Designing a minibinder against ACR from Marinomonas spartinae

The chemical problem at this site on ACR, a protein from Marinomonas spartinae, is that exposed strands mix greasy side chains with charges of both signs. A binder has to cover that surface while leaving the polar groups either a partner or access to water. Nothing here comes from a binding experiment: all structures and effects are predictions.

Target sequence: MLRKRFYPQKRWSVPKKAILSVCIFLLINAPFSQGTEITKHCDLYFSNGVRLEAVPTAETNAQRRKGLSNRKNAGAGMLFVYPEAAPREFWMHNTLIPLTAGFLDANGVIINLAHMKPNTDTLHKSVQPAKTVLELGEGGFKKYGLKKGVRLEMTVCLQKG

Starting binder, 84 residues: MSKEVEVEVGGRTYIVRVYERKVGGRPKLLFIIRPKDEDRPRYYFFADAEDVDPSDPEALRRAVRRALREGRVPPLQPLPTVEL

Structure prediction before any mutation:
């Protein structure tokens, strides 16, 4: 782990189980709820000069699986951080609001957007390996000019507690 | 929002985006520094707004020159996170 660096040509097959990590958010109940609370919020600085503030940031498998499921609104959105870049698949099972996912590569460049309808099992995929995913409410990416090729240049995070 | 200045130091040109932030109620500035000949930012630093007037572009450029000359510009890794 510590000896490995990012391999752009690395073809780690993301196991179906890891690809379905969002699905597990929808099946996991109370025994793991203590590990799903968001404790980190990040300001996101983009190459077009836009800043998003205090974005809830999911870093653990449990936090990522829960995502924005069962929420009435997207709030500030959510940033999903992974230890390595890999193909990502997102779905909206038990997610009550429309969201847009922005898939970001290991360099922070937005690869593609996926507009996702509530309560659907459609798999929305990154077209290249993604290390970070940003979810915003409907229209949020357009509102901030966050499109393919825009780079997340820096995050500045505050950890609760 | 952000402001942008161009700065030359040591024969190299930098594009710098400057953001105003409040940390613990105190105004701070974040400088994100990209060498003009590179495709992404390589450095950053913070400054107190009481030391650098954000409404004065030349004050911003002086702060950047000083930070670069003094080597007080931590490297900015791809997808970097700075914890406060």
């Amino acid at each position: 782990m510590l000896r490995k660096r990012f391999y752009p040509q690395k073809r780690w097959s993301v196991p179906k189980k890891a690809i379905l990590s969002v699905c597990i958010f929808l099946l996991i109940n109370a025994p793991f709820s203590q590990g799903t609370e968001i404790t980190k919020h990040c300001d996101l600085y983009f190459s077009n000069g836009v800043r998003l503030e205090a974005v809830p940031t999911a870093e653990t498998n449990a936090q990522r699986r829960k995502g924005l499921s069962n929420r009435k609104n997207a709030g500030a959105g959510m940033l999903f951080v992974y230890p390595e870049a890999a193909p990502r698949e997102f779905w909206m099972h038990n997610t009550l609001i429309p969201l847009t996912a922005g898939f970001l590569d290991a360099n922070g460049v937005i690869i593609n957007l996926a507009h996702m309808k509530p309560n659907t099992d459609t798999l929305h995929k990154s077209v290249q390996p993604a290390k970070t995913v940003l979810e915003l409410g409907e229209g949020g990416f357009k509102k901030y000019g966050l499109k393919k090729g825009v780079r997340l240049e820096m995050t500045v995070c505050l950890q609760k507690g | 929002m952000s402001k942008e200045v161009e700065v030359e130091v040591g024969g190299r040109t930098y594009i710098v985006r400057v953001y105003e932030r409040k940390v613990g109620g105190r105004p701070k500035l974040l400088f994100i520094i990209r060498p003009k000949d590179e495709d992404r930012p390589r450095y950053y630093f913070f400054a107190d707004a009481e030391d650098v007037d954000p409404s004065d572009p030349e004050a911003l450029r002086r702060a950047v020159r000083r930070a670069l000359r003094e080597g007080r510009v931590p490297p900015l890794q791809p997808l970097p996170t700075v914890e406060l």

The first design changes arginine 17 to serine and tyrosine 19 to phenylalanine, both on the binder's second strand. Arg17 hydrogen-bonds to the backbone of target Ser47, touches Gly49 and forms a salt bridge with Glu153, while Tyr19 rests against target Tyr45, Gly49 and Arg51. Bottom line on the pair: much poorer predicted binding. No reliable bound structure emerges. Losing the arginine's reach, the tyrosine's hydroxyl or both could be responsible, and the starting binder stays.

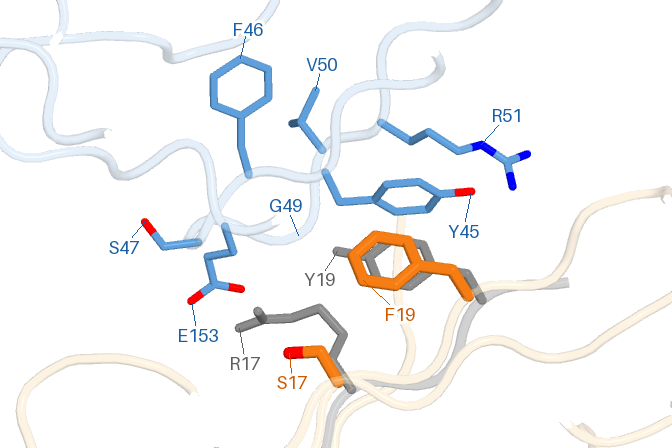
Tyrosine 19 to phenylalanine and arginine 17 to serine near target Tyr45, Ser47, Gly49, Arg51 and Glu153, with old side chains gray, new ones orange and target residues blue. Dashes in these pictures mark polar contacts in a single prediction; the discussion ignores those that don't recur across predictions.

Next is proline 78 to histidine, in the binder's tail loop, where the proline grazes target Ala106 and Asn107. Compared with the starting binder, this is predicted to reduce affinity sharply. The complex cannot be modelled with confidence. Such light contact hardly explains the loss, though proline's rigid ring may help shape the tail.

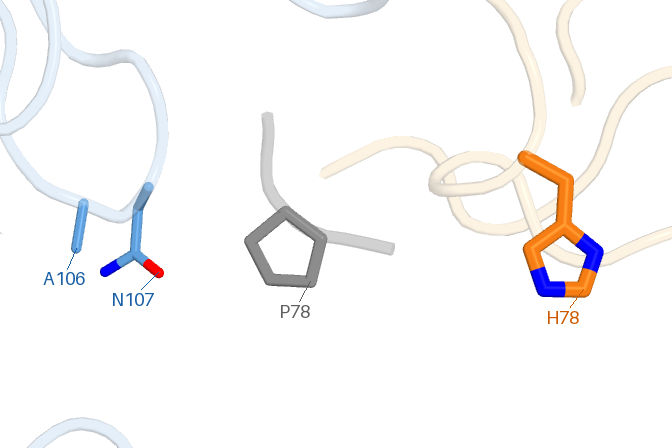
Proline 78 to histidine by target Ala106 and Asn107, with the variant laid onto the earlier pose.

Two binder loop edits follow, proline 41 to alanine and glutamate 50 to alanine. Pro41 leans on target Glu153, and Glu50 has no lasting target contact. The computed call on binding is favorable, and both edits carry forward. Ala41 only brushes Glu153 and Ala50 makes no steady contact, so the contacts don't explain the gain or say which edit supplies it.

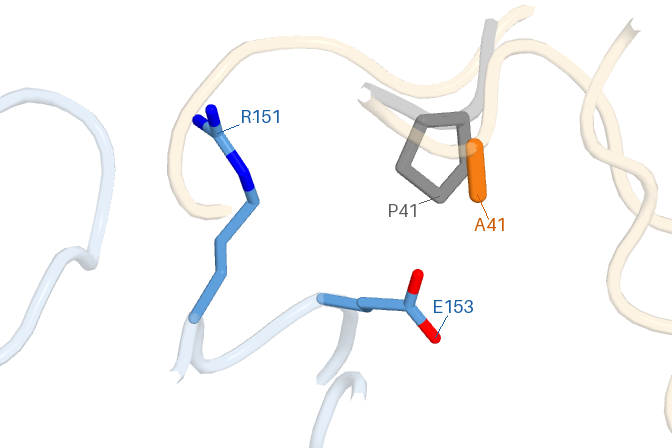
Proline 41 to alanine near target Arg151 and Glu153.

Another design combines tyrosine 19 to asparagine with phenylalanine 46 to tyrosine. Binder Tyr19 covers target Tyr45, Gly49 and Arg51, while Phe46, on the fourth strand, skims target Met154 and Val156. The pair severely compromises predicted affinity and is dropped. Tyr46 sits much as the phenylalanine does, but Asn19 reaches only Tyr45, and binder Pro80 loses its backbone hydrogen bond to target Thr155. The missing ring is the likelier culprit, although it isn't isolated here.

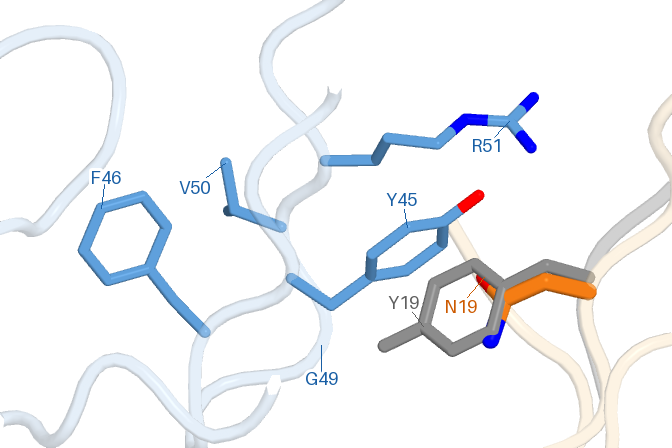
Tyrosine 19 to asparagine near target Tyr45, Gly49 and Arg51.

Tyrosine 19 to isoleucine, on its own, replaces that same ring against target Tyr45, Gly49 and Arg51. It seems from the modelling that this edit, placed in the best design so far, is very unfavorable to binding. No dependable pose results. Being greasy is apparently not enough, and the spot probably needs tyrosine's broad, flat face, perhaps with its hydroxyl.

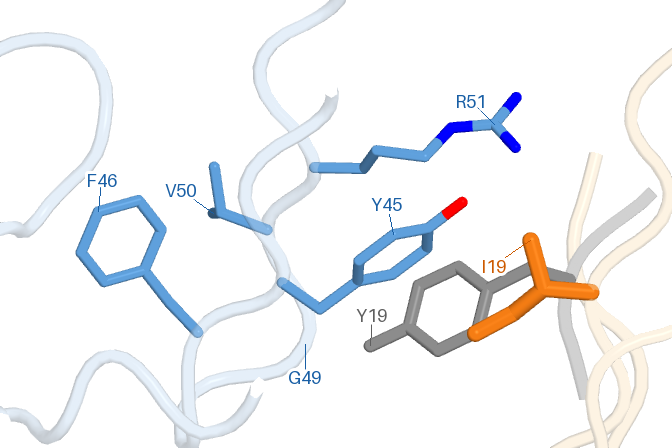
Tyrosine 19 to isoleucine near target Tyr45, Gly49 and Arg51.

Now take isoleucine 32 to tryptophan with leucine 79 to phenylalanine. Ile32, on the binder's third strand, packs against target Tyr45 and Met154, and Leu79, in the tail, meets target Ala106, Gly108, Lys131 and Leu152. Re: these two edits, the binder is expected to hold far more loosely. Its placement becomes uncertain. Either larger ring could crowd the interface, and neither is kept.

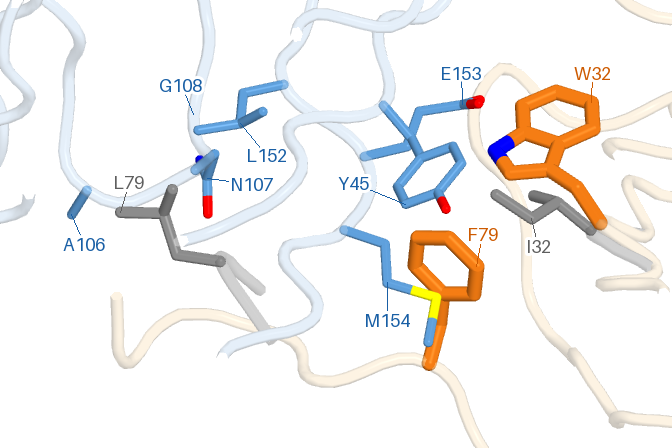
Leucine 79 to phenylalanine and isoleucine 32 to tryptophan near target Tyr45, Ala106, Leu152 and Met154, with the variant laid onto the earlier pose.

The next design has arginine 17 to lysine and leucine 79 to alanine. Binder Arg17 engages target Ser47, Gly49 and Glu153, and Leu79 lies in the patch around target Ala106. Bottom line: predicted binding is essentially unaffected, so the best design so far stands. Lys17 keeps the hydrogen bond and salt bridge, as suits another long cation. Ala79 only grazes target Asn107 and Gly108, suggesting that the leucine is dispensable here, unless the lysine compensates.

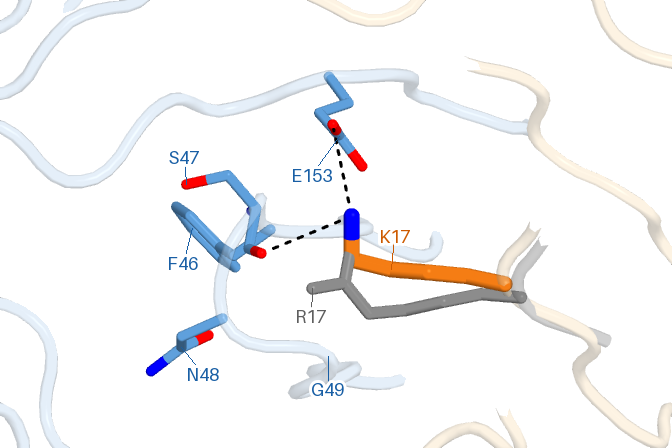
Arginine 17 to lysine near target Ser47, Gly49 and Glu153.

Leucine 30 to isoleucine comes with arginine 40 to asparagine. Leu30, on the binder's third strand, contacts target Tyr45 and Met154, while the loop residue Arg40 lies against target Arg151 despite their like charges. The pair is predicted to reduce affinity greatly and is set aside. No trustworthy complex forms. Isoleucine branches closer to the backbone and may fit poorly, but the loss of Arg40 could matter too.

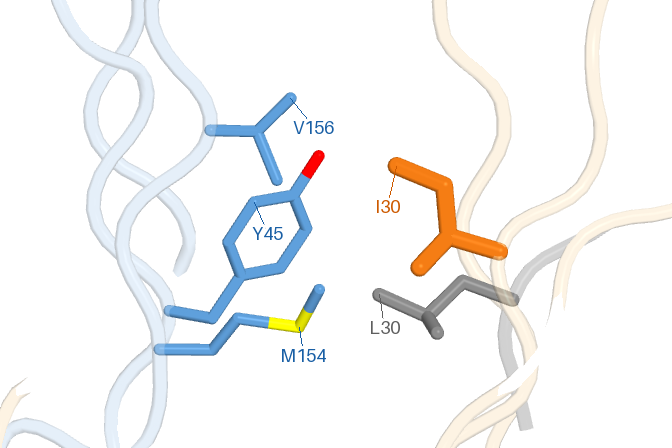
Leucine 30 to isoleucine near target Tyr45, Met154 and Val156.

Then come arginine 21 to glutamine and phenylalanine 46 to alanine. Arg21, on the binder's second strand, forms a salt bridge with target Asp43, hydrogen-bonds to Tyr45 and touches Val156, close to the positive Arg51. Binder Phe46 skims target Met154 and Val156. The computed verdict is unfavorable, and the pair is dropped. Gln21 keeps only the Tyr45 bond, Ala46 has no steady contact, and the tail loses its backbone bonds to target Cys157 and its salt bridge with Lys40. Lost charge pairing and lost support for the tail may both contribute.

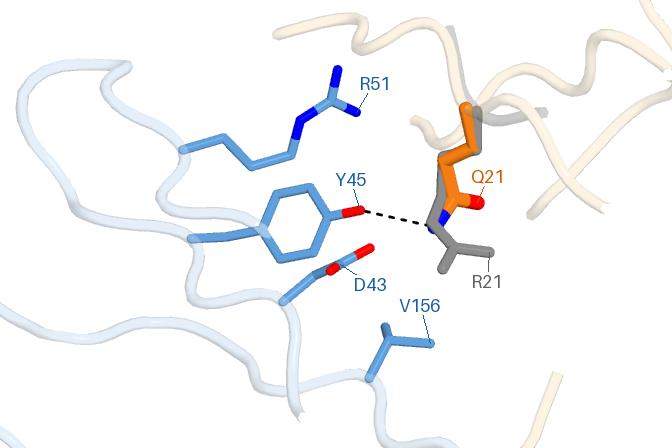
Arginine 21 to glutamine near target Asp43, Tyr45, Arg51 and Val156.

Arginine 17 to histidine is paired with leucine 76 to isoleucine. Binder Arg17 has its links to target Ser47, Gly49 and Glu153, and Leu76, in the tail, rests on target Met154. The combination boosts predicted affinity and becomes the best design so far. His17 keeps only the Gly49 contact, Ile76 still meets Met154, and binder Met1 and Ser2 settle against Gly49. That closer fit may help, though neither edit can be credited alone. The salt bridge from position 17 is evidently optional.

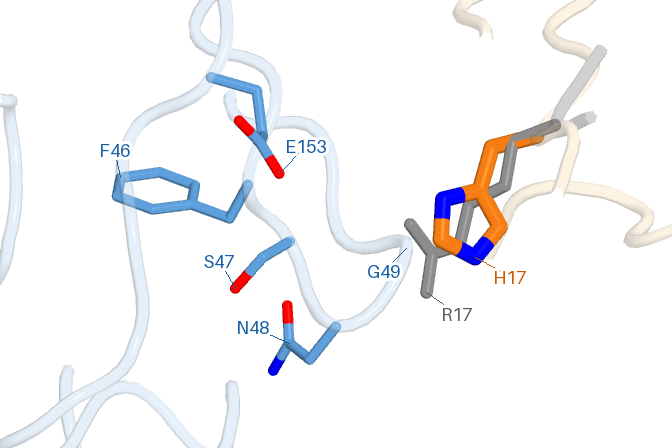
Arginine 17 to histidine near target Ser47, Gly49 and Glu153.

From there, a design tries isoleucine 76 to lysine with leucine 79 to alanine. Both binder residues now touch target Met154, and Leu79 also meets Leu152. Together the edits seem highly unfavorable to modelled binding and are discarded. Lys76 finds no steady partner, Ala79 barely reaches the target, and binder Thr81 loses its hydrogen bonds to target Thr155. Since Ala79 is tolerated in an earlier design, I suspect the lysine, or the loss of both greasy contacts at once.

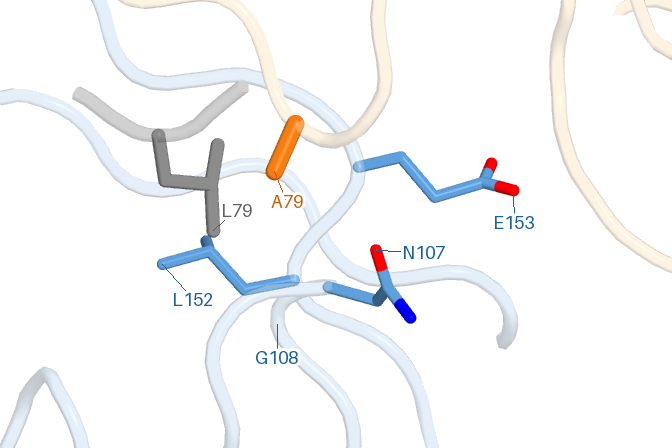
Leucine 79 to alanine near target Asn107, Leu152 and Glu153, with the old binder laid onto the new pose.

Next are arginine 21 to phenylalanine and alanine 67 to tyrosine. Binder Arg21 contacts target Asp43, Tyr45 and Val156, while Ala67, on the binder's helix, has no regular partner. Re: this pair, the prediction is looser binding, so it isn't kept. Phe21 merely brushes target Arg51, and Tyr67 gains no steady contact. Like glutamine, phenylalanine cannot pair with Asp43's charge, a plausible common cause, although both designs carry a second edit.

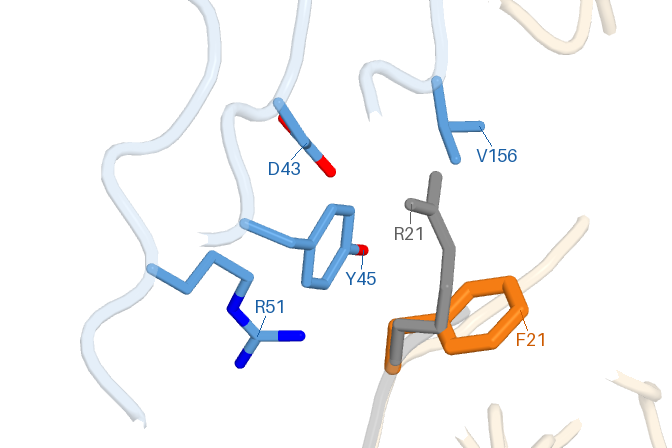
Arginine 21 to phenylalanine near target Asp43, Tyr45, Arg51 and Val156.

Proline 80 to serine alters a tail residue that only grazes target Val81, Thr155 and Cys157. Bottom line on this edit: improved predicted binding, and it carries forward. Ser80 itself just brushes Thr155, but its neighbors shift. Binder Leu79 moves from target Leu152 and Met154 to Ala106, Pro78 meets target Asn107, and Leu30 regains contact with Met154. A freer backbone probably lets the tail settle better.

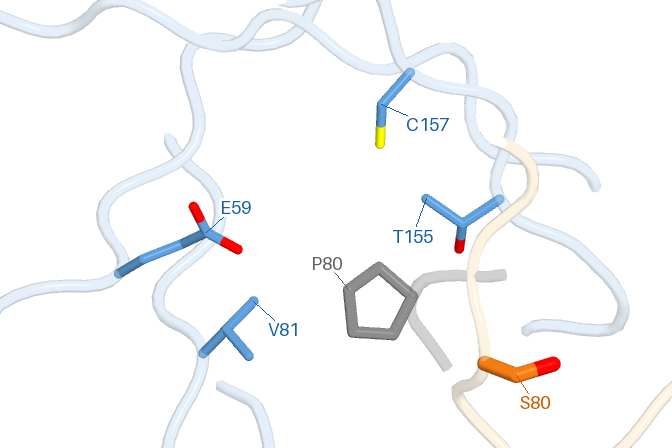
Proline 80 to serine near target Val81, Thr155 and Cys157.

Glutamate 83 to asparagine changes the tail residue that forms a salt bridge with target Lys40. Compared with the best design so far, it is predicted to preserve affinity, and it isn't adopted. Asn83 only lightly touches target Lys40 and Cys157. The salt bridge may be worth little because water competes for both charges.

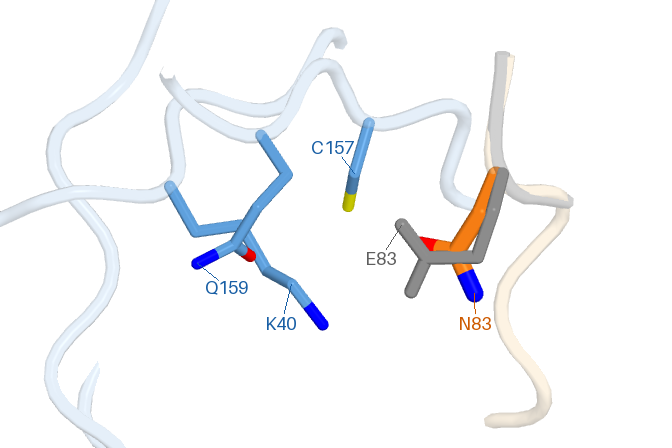
Glutamate 83 to asparagine near target Lys40, Cys157 and Gln159.

Leucine 30 to lysine replaces a binder side chain lying against target Tyr45 and Met154. The computed call is strongly unfavorable, so the leucine stays. No convincing pose is found. Burying a charge on this greasy patch would be costly, and the earlier isoleucine design hints that shape matters as well.

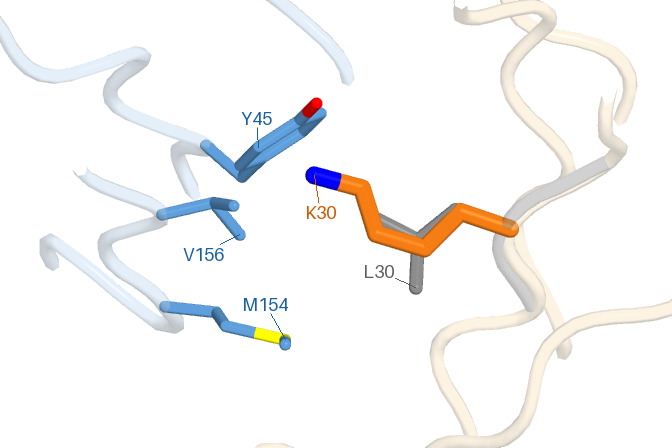
Leucine 30 to lysine near target Tyr45, Met154 and Val156, with the variant laid onto the earlier pose.

Glutamate 20 to lysine reverses a charge on the binder's second strand, at a residue whose backbone hydrogen-bonds to target Arg51. The edit spares predicted affinity and isn't carried forward. Lys20 makes the same bond, presumably because a backbone contact depends little on the side chain.

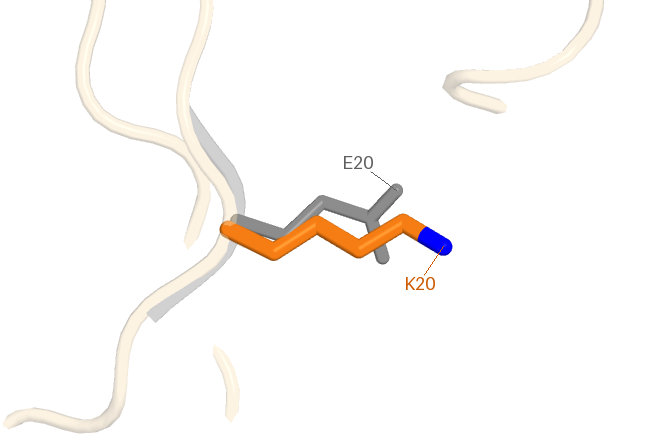
Glutamate 20 to lysine, with no target residue close enough to be drawn.

The best design overall carries arginine 17 to histidine, proline 41 to alanine, glutamate 50 to alanine, leucine 76 to isoleucine and proline 80 to serine. It is predicted to bind far better than the start, with a confidently modelled interface.

Final sequence: MSKEVEVEVGGRTYIVHVYERKVGGRPKLLFIIRPKDEDRARYYFFADAADVDPSDPEALRRAVRRALREGRVPPIQPLSTVEL

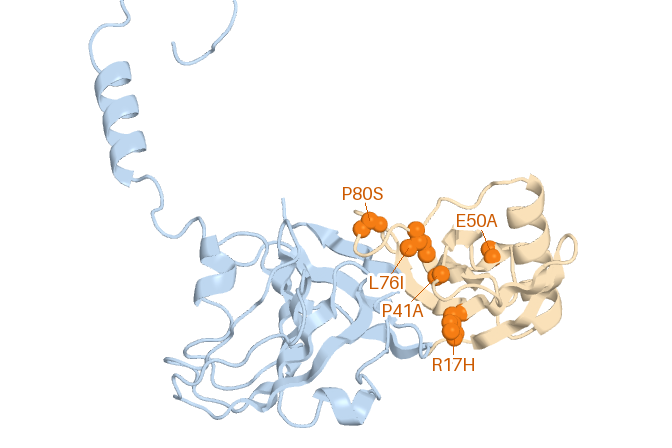
The whole final complex, with the target pale blue, the binder pale orange and side chains that differ from the start as orange spheres.

So what does this target want? The predictions favor covering target Tyr45 and Met154 with aliphatic side chains, binder Leu30 and Ile32, and laying binder Tyr19 across target Tyr45, Gly49 and Arg51. They also appear to favor Arg21 opposite target Asp43. The binder's tail pairs with the target strand through backbone bonds from Val82 and Leu84 to Thr155 and Cys157, and it fares best with proline at 78, serine at 80 and probably a greasy residue at 76. Binder positions 20 and 83 look tolerant, and 17 accommodates lysine or histidine in the combinations tried. The predictions argue against a nonaromatic residue at 19, lysine at 30 or histidine at 78 and, less certainly, against neutralizing 21, putting a charge at 76 or enlarging 32 and 79 together.